The starting design is a nanobody that sits against the loops and neighbouring strands of an SH3 domain-containing protein from Micromonospora, using all three CDRs and part of its framework.

Target sequence: MLSLTAAPAHASWHAANVGGSGVNVRDCYHPTNPPWPGTSCRLQATLAPGTAVHVVCQYVGELVNGDTIWDYIVYPGGEGYAADYYLDTHTTWYRMPWVDECDY

Starting nanobody: EVQLVESGGGLVRAGGSLRLSCAASLRSPDFSILYMGWFRQDPGKEREFVAAIDMSSGSTSYPDSVKGRFTISKDNARNAVYLQMNNLKPEDTAVYYCAVQAINLRSGRTYAYWGQGTQVTVSS

The two are predicted to dock like this:
């Protein structure tokens, strides 16, 4: 069972950093519960460049600058979906093999 | 569950043009294609993104290295995409791979499929 508050990062999670543009974190269950992650999901937070996060799982979503991947991330103030393009994962089309696919 | 057929590569002089084609065959009605695109790779290097298209909306994406020279287009009836490559340069020499992202509509799982690759060689 994942713990989302104050707990150490889960062993299967991937550590990453927010890139130089920052990143929007989104709640994809409100208000419309879209069929995949994207910019229509409700904006929840904006993270500054360099913010450390952990990627819990990845899923295919809205195409953003050549990257089809969206990351479900955990950060000190919460969790949610972010466009993978804005993180330093260095992958764009396929899920990182060591990271789970989200149950979206 | 998805098979890809690539064509159109070859040898061309700098400044020339080539058109790559990729058609996807779905082996199950449960699968639908989300995105198609092209990547390229030199030996010993990581694959480089070249172009992608959302098969539903038609939205496209390109890196700066090919913008204005390469154009991706689609044919939904054939589940196919085409890459028009103009004003080719020696640095465009690479193996070009068709890429597909598909979804199994029953499970919601997504899958990436890659073609066998086609060589593009641009001579100076």
């Amino acid at each position: 069972m994942l713990s989302l508050t104050a707990a150490p990062a889960h062993a299967s999670w991937h550590a990453a950093n927010v890139g130089g543009s920052g990143v929007n974190v989104r709640d994809c269950y409100h208000p419309t519960n879209p069929p995949w992650p994207g910019t229509s999901c409700r904006l929840q937070a904006t993270l500054a460049p360099g913010t450390a996060v952990h990627v819990v799982c990845q899923y295919v979503g809205e195409l953003v600058n050549g990257d089809t991947i969206w990351d479900y991330i955990v950060y000190p103030g919460g969790e949610g979906y972010a466009a993978d393009y804005y993180l330093d994962t260095h992958t764009t089309w396929y899920r990182m093999p060591w990271v789970d696919e989200c149950d979206y | 569950e998805v098979q890809l057929v690539e064509s159109g590569g070859g040898l061309v002089r700098a400044g020339g043009s080539l058109r790559l084609s990729c058609a996807a065959s779905l082996r199950s009605p449960d699968f639908s294609i989300l995105y198609m695109g092209w990547f390229r790779q030199d030996p010993g290097k990581e694959r480089e993104f070249v172009a992608a298209i959302d098969m539903s909306s038609g939205s496209t994406s390109y890196p700066d290295s090919v913008k204005g020279r390469f154009t991706i287009s689609k044919d939904n009836a054939r589940n196919a995409v085409y890459l028009q490559m103009n004003n080719l340069k020696p640095e465009d020499t690479a193996v070009y791979y068709c890429a597909v992202q598909a979804i199994n509509l029953r499970s919601g799982r997504t899958y990436a499929y890659w073609g066998q690759g086609t060589q593009v060689t641009v001579s100076s």

Residues are numbered sequentially along each chain, with no antibody scheme. Every structure and outcome here is computed, and none has been measured.

The target's W93 lies against the binder's Y35, A52, A99 and Q101 and the framework aromatics F39 and W114. In CDR1, L34 and Y35 cover the target's W36 and V60, and Y35 also reaches L63 and T68 and hydrogen bonds to the backbone of G61 and L63. The binder's S61 and F49 meet the target loop around G66. In CDR3, Q101 hydrogen bonds to the target's T68 and W93 backbone, G108 and T110 lie along its Y59, and R109 forms salt bridges with its E101 and D103. Mutations are always in the binder, and each design is made from, and compared with, the best so far, which I call the working design.

In complex with the target, S61V+A99D+T110K is predicted to be a strongly affinity-reducing change. The model finds no convincing way to dock it, so we can reason only from the old contacts. Valine cannot hydrogen bond through its side chain to the target's G66, aspartate puts a charge beside the W93 ring, and lysine replaces a compact threonine that fits against Y59 and V60 while bonding to E101. Any of these could be responsible.

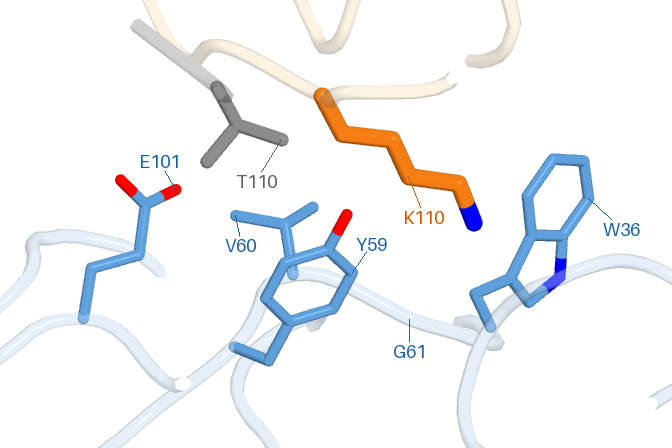
T110K with the target's W36, Y59, V60, G61 and E101; in the close-ups, the old side chain is gray, the new one orange and the target's residues blue. Dashes in these pictures mark polar contacts in a single prediction; only those that persist from model to model count as bonds in the text.

With S61D+A99G+R109L, modelled binding holds about steady, and we stay with the starting design. D61 keeps the contacts with the target's L63 and G66 and adds packing and a backbone hydrogen bond at N65. G99 all but loses W93, and L109 still rests on E101 but gives up the salt bridges and a hydrogen bond to the C102 backbone. Gains and losses may cancel, or those salt bridges may be worth less than they look.

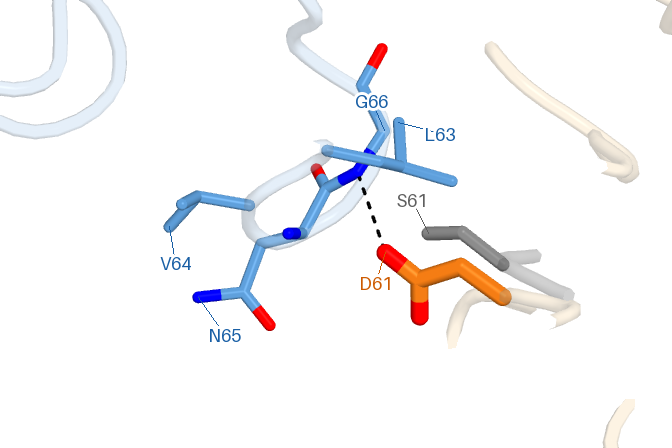
S61D beside the target's L63, V64, N65 and G66.

Y35D+S61G is predicted to be a far weaker binder than the working design, and it has no reliable docked structure. Y35 spans the target's W36, V60, L63, T68 and W93 while bonding to the backbone beneath. A short, charged aspartate could hardly fill that space, so I suspect it most, although glycine also strips away the serine that meets G66.

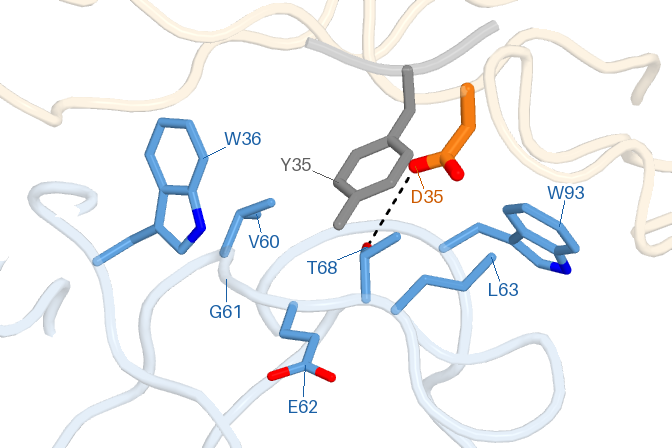
Y35D among the target's W36, V60, G61, E62, L63, T68 and W93.

S57G+A112L probably binds better, according to the model, and becomes the working design. Position 57 has no lasting contact with the target as either residue. A112 only grazes the target's W93, whereas leucine packs against both W93 and Y94, though the binder's W114 loses its own contact with W93. A larger nonpolar side chain on two aromatic rings is the likely gain, but I cannot separate it from an effect of glycine on CDR2.

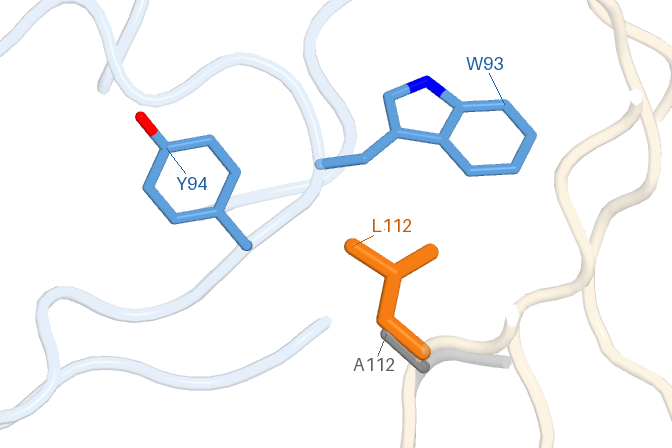
A112L next to the target's W93 and Y94.

A52V+Y111S is computed to be an affinity-enhancing change, and both mutations are carried forward. In the working design A52 touches the target's L63 and W93, and valine keeps the same partners, perhaps filling the space between them more snugly. Neither tyrosine nor serine at 111 holds a target contact, and the binder's Q101 stops packing on W93. The contacts alone do not really explain the improvement.

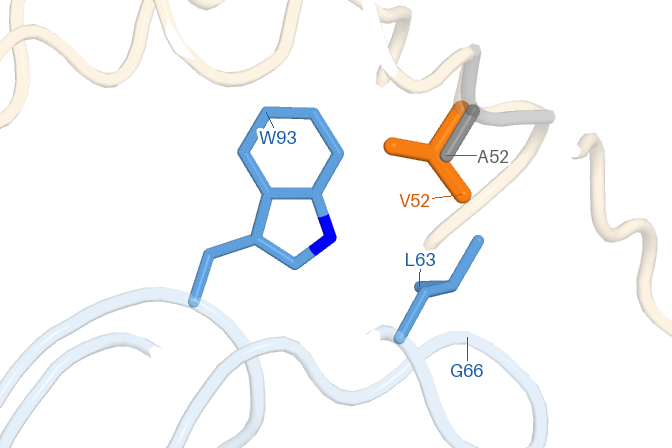
A52V with the target's L63, G66 and W93.

For D54S+L112K, predicted binding drops. Position 54 loses only a glancing contact with the target's W36. Lysine at 112 still lies on Y94 but no longer covers W93, which fits the idea that this aromatic surface prefers a branched hydrocarbon to a flexible, charged side chain.

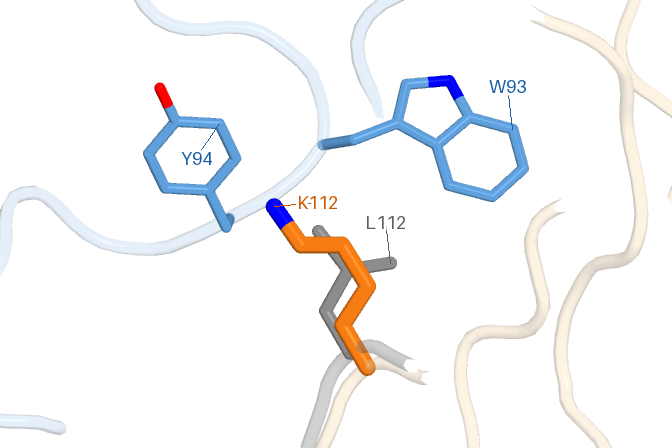
L112K against the target's W93 and Y94.

S59G+S61I+R109N comes out in the prediction as a much weaker binder than the working design, with no dependable placement on the target. S59 only brushes the target's L63. Isoleucine removes the hydroxyl facing G66, and asparagine removes the charge facing E101 and D103. Since an earlier design gave up that charge without net cost, the branched, nonpolar residue at 61 looks the likelier culprit.

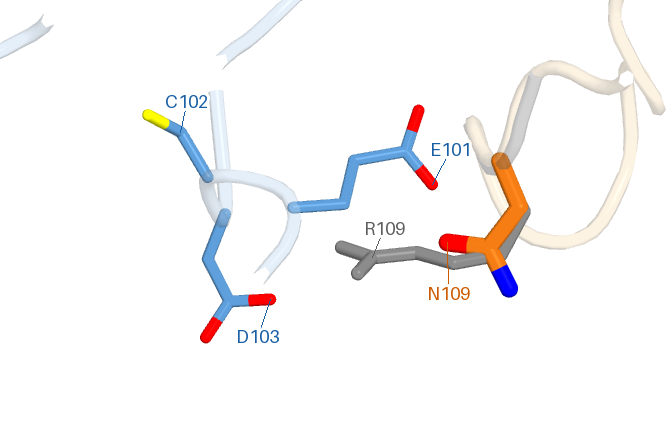
R109N laid onto the earlier design's pose, with the target's E101, C102 and D103.

L34F+G37A+S61R is expected to bind far worse, and the model cannot settle on a complex. All three side chains grow: position 34 against the target's W36 and V60, position 37 at the edge of W93, and position 61 against the L63 to G66 loop. Crowding is a reasonable guess, but I cannot say where.

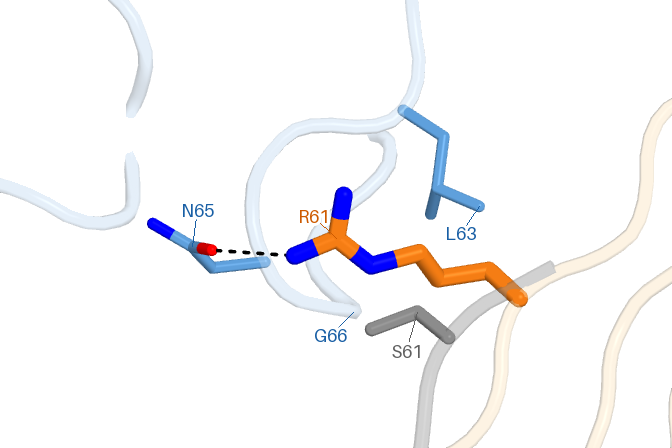
S61R near the target's L63, N65 and G66.

D54Y+S61L is, by prediction, a strongly affinity-reducing change. Here we do get a structure, and it shows new packing: Y54 lies on the target's W36, L61 touches N65 as well as L63, and the binder's Q101 returns to W93. What disappears is the hydrogen bond from position 61 to the G66 backbone. Covering a polar backbone group without giving it a partner may cost more than the packing returns, though the tyrosine could also be at fault.

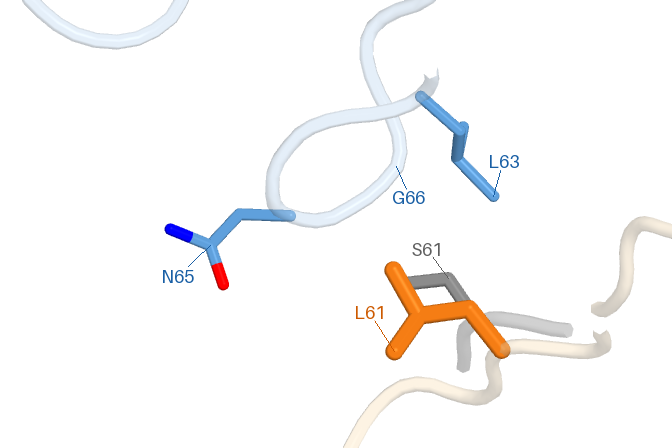
S61L alongside the target's L63, N65 and G66.

With S59L+T110K, computed binding falls steeply, and no trustworthy complex emerges. Leucine adds bulk where serine barely reaches the target's L63. Lysine at 110 might seem a natural partner for the target's E101, but threonine already bonds to it while nestling against Y59 and V60. A long side chain may be unable to do both.

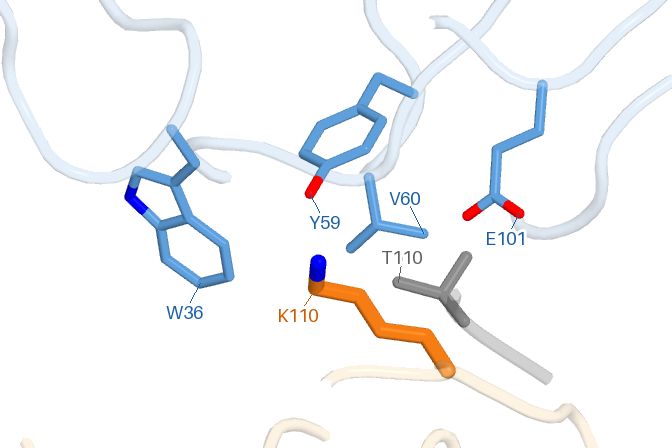
T110K with the target's W36, Y59, V60 and E101.

M36Y+S61D+I103V is no different from the working design in predicted binding, and is not kept. The binder's positions 36 and 103 remain marginal to the target's W93 and Y59, respectively, and its Q101 regains W93. D61 trades packing on L63 for N65 and preserves the hydrogen bond to G66. Aspartate has now appeared in two neutral designs, suggesting that this loop accepts a short polar group that can still bond to its backbone.

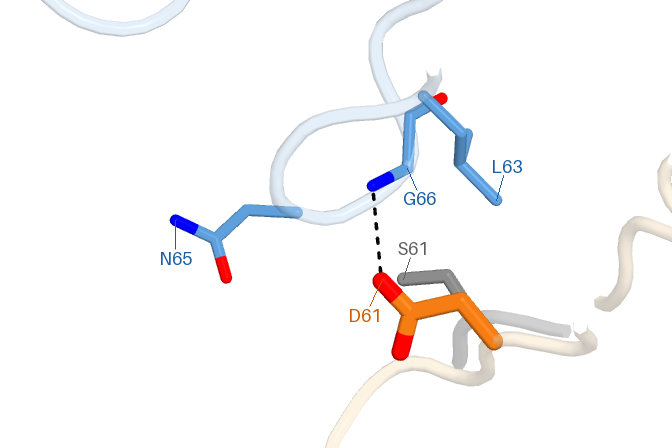
S61D by the target's L63, N65 and G66.

L34G+R109H probably binds much worse, on the model's estimate. Glycine gives up leucine's packing on the target's W36 and V60. Histidine keeps a hydrogen bond to E101 but loses the salt bridges and the bond to the C102 backbone. Given that leucine at 109 was tolerated in another combination, I read the uncovered hydrophobic patch as the larger loss.

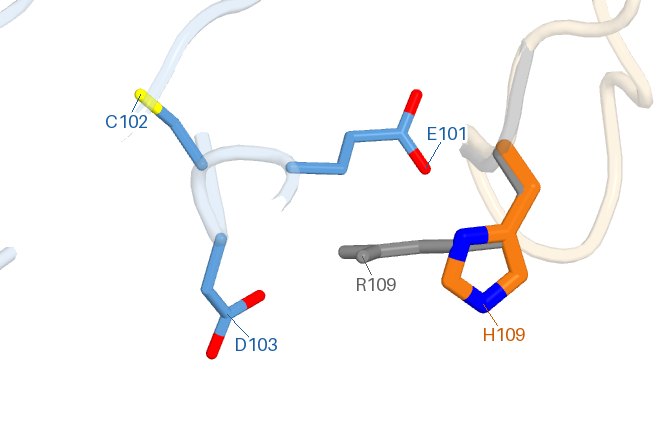
R109H facing the target's E101, C102 and D103.

L34I+I103Y+T110K is predicted to reduce affinity sharply, and its position on the target is unresolved. Isoleucine shifts the branch point of the side chain on the target's W36 and V60, and tyrosine adds bulk near Y59. T110K has now accompanied the loss of a credible complex three times, with different partners each time. That makes it a strong suspect, though it is never tested alone.

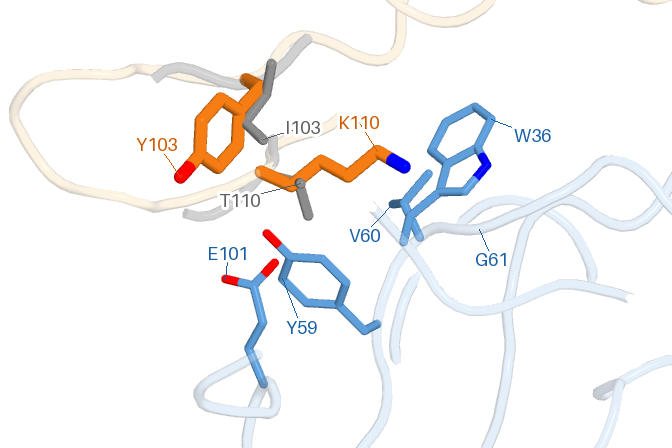
T110K and I103Y laid onto the earlier design's pose, with the target's W36, Y59, V60, G61 and E101.

For D54V+S59Y+T60Q, binding drops a long way in the model, again without a believable complex. The original residues only skim the target, D54 at W36 and the other two at L63, so lost contacts do not explain it. The replacements may crowd the interface or reshape CDR2.

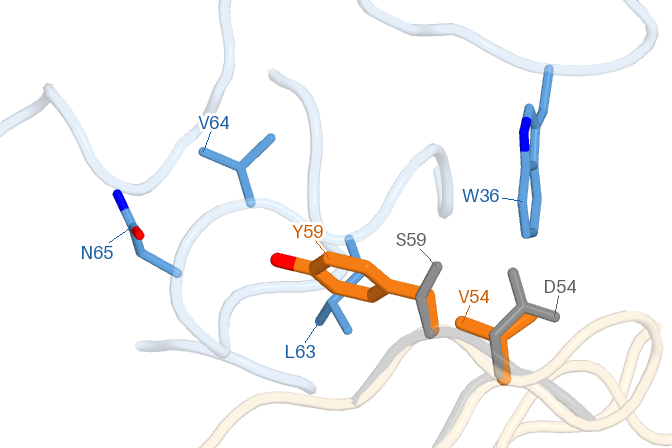
S59Y and D54V laid onto the earlier design's pose, with the target's W36, L63, V64 and N65.

T110V+L112S is modelled as a weaker binder than the working design. Valine has nearly threonine's shape and keeps the packing on the target's Y59 and V60 and the main-chain bond to E101, but it lacks the hydroxyl for the side-chain bond. Serine at 112 scarcely reaches W93 and Y94, and the binder's Q101 swaps packing on V60 for W93. Both mutations remove something plausibly useful, so the cost may be shared.

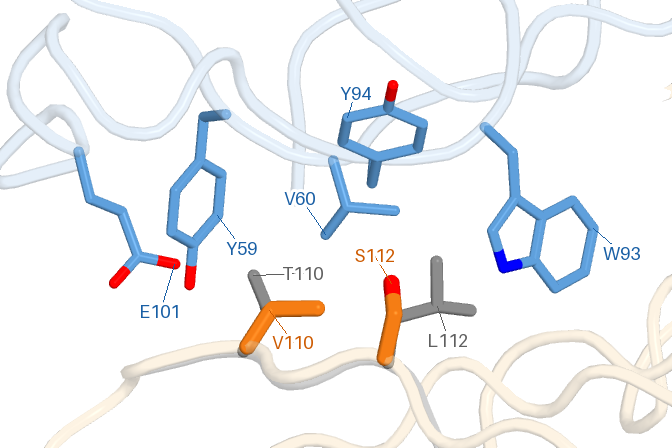
T110V and L112S with the target's Y59, V60, W93, Y94 and E101.

S32R+A102T+G108R is expected to bind better and becomes the working design. Positions 32 and 102 make no stable target contact before or after. R108 retains glycine's main-chain hydrogen bond to the target's Y59, and its long side chain reaches the backbone of P35 to make another. That is the visible gain, although the other two mutations could help indirectly through loop shape or overall charge.

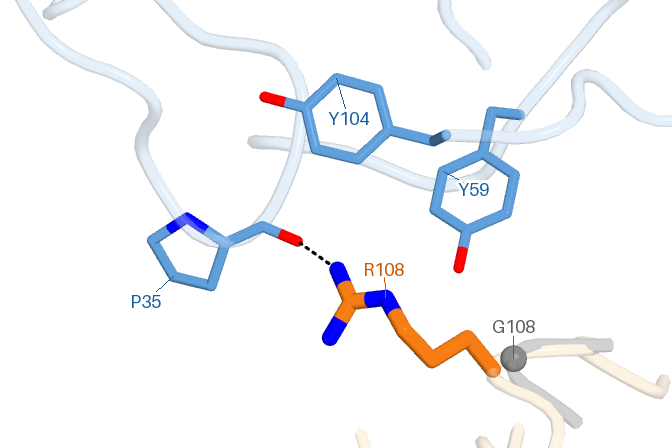
G108R with the target's P35, Y59 and Y104.

V52I+S61N is an affinity-reducing change in the prediction. I52 has the same target partners as valine, L63 and W93. N61 keeps the bond to G66 and adds packing on N65 and G66, and the binder's R109 gains a bond to the target's E101 backbone. However, the binder's Y35 loses contact with W93. Perhaps the larger isoleucine nudges the two apart, but asparagine may contribute, so preserving the G66 bond is no guarantee.

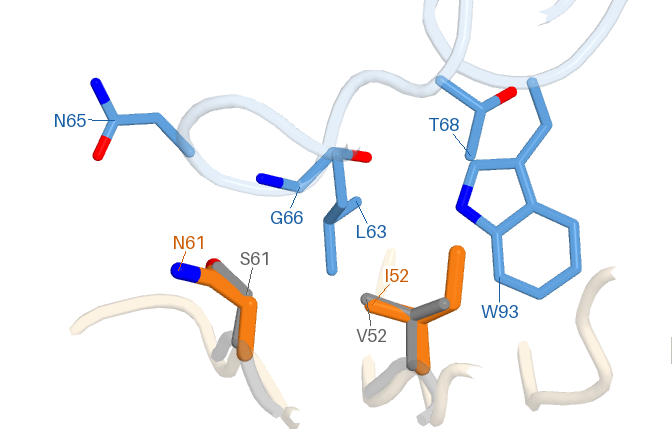
V52I and S61N with the target's L63, N65, G66, T68 and W93.

The best design overall is therefore S32R+A52V+S57G+A102T+G108R+Y111S+A112L. It is predicted to bind far better than the starting nanobody, and the model is confident of its interface.

Final nanobody: EVQLVESGGGLVRAGGSLRLSCAASLRSPDFRILYMGWFRQDPGKEREFVAVIDMSGGSTSYPDSVKGRFTISKDNARNAVYLQMNNLKPEDTAVYYCAVQTINLRSRRTSLYWGQGTQVTVSS

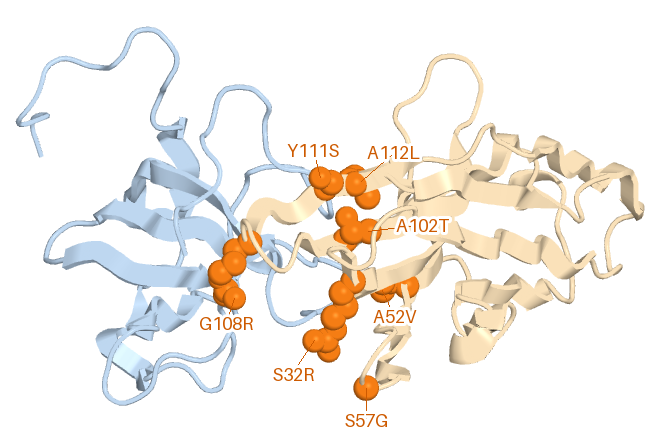
The whole final complex, with the target pale blue, the binder pale orange and the side chains that differ from the start as orange spheres.

Bearing in mind that every mutation was tested in company, the predictions favor a binder that surrounds the target's W93 with nonpolar side chains: Y35, F39, A99, a modest valine at 52, and a leucine at 112 that also covers Y94. They favor keeping L34 and Y35 over the target's W36 and V60, with the tyrosine bonding to the G61 and L63 backbone, and keeping the binder's Q101 bonded to T68 and the W93 backbone.

Around that core, the target's G66 loop appears to want serine or aspartate at binder position 61, and its Y59, V60 and E101 suit the compact shape and hydroxyl of T110. Arginine at 108 can reach the target's P35. The binder's R109 pairs with E101 but ends up close to the target's R95, and its charge looks more negotiable. The predictions argue against lysine at 110, a small or charged residue at 112, shrinking 34 or 35, nonpolar or bulky residues at 61, and added bulk at 54 and 59 in CDR2.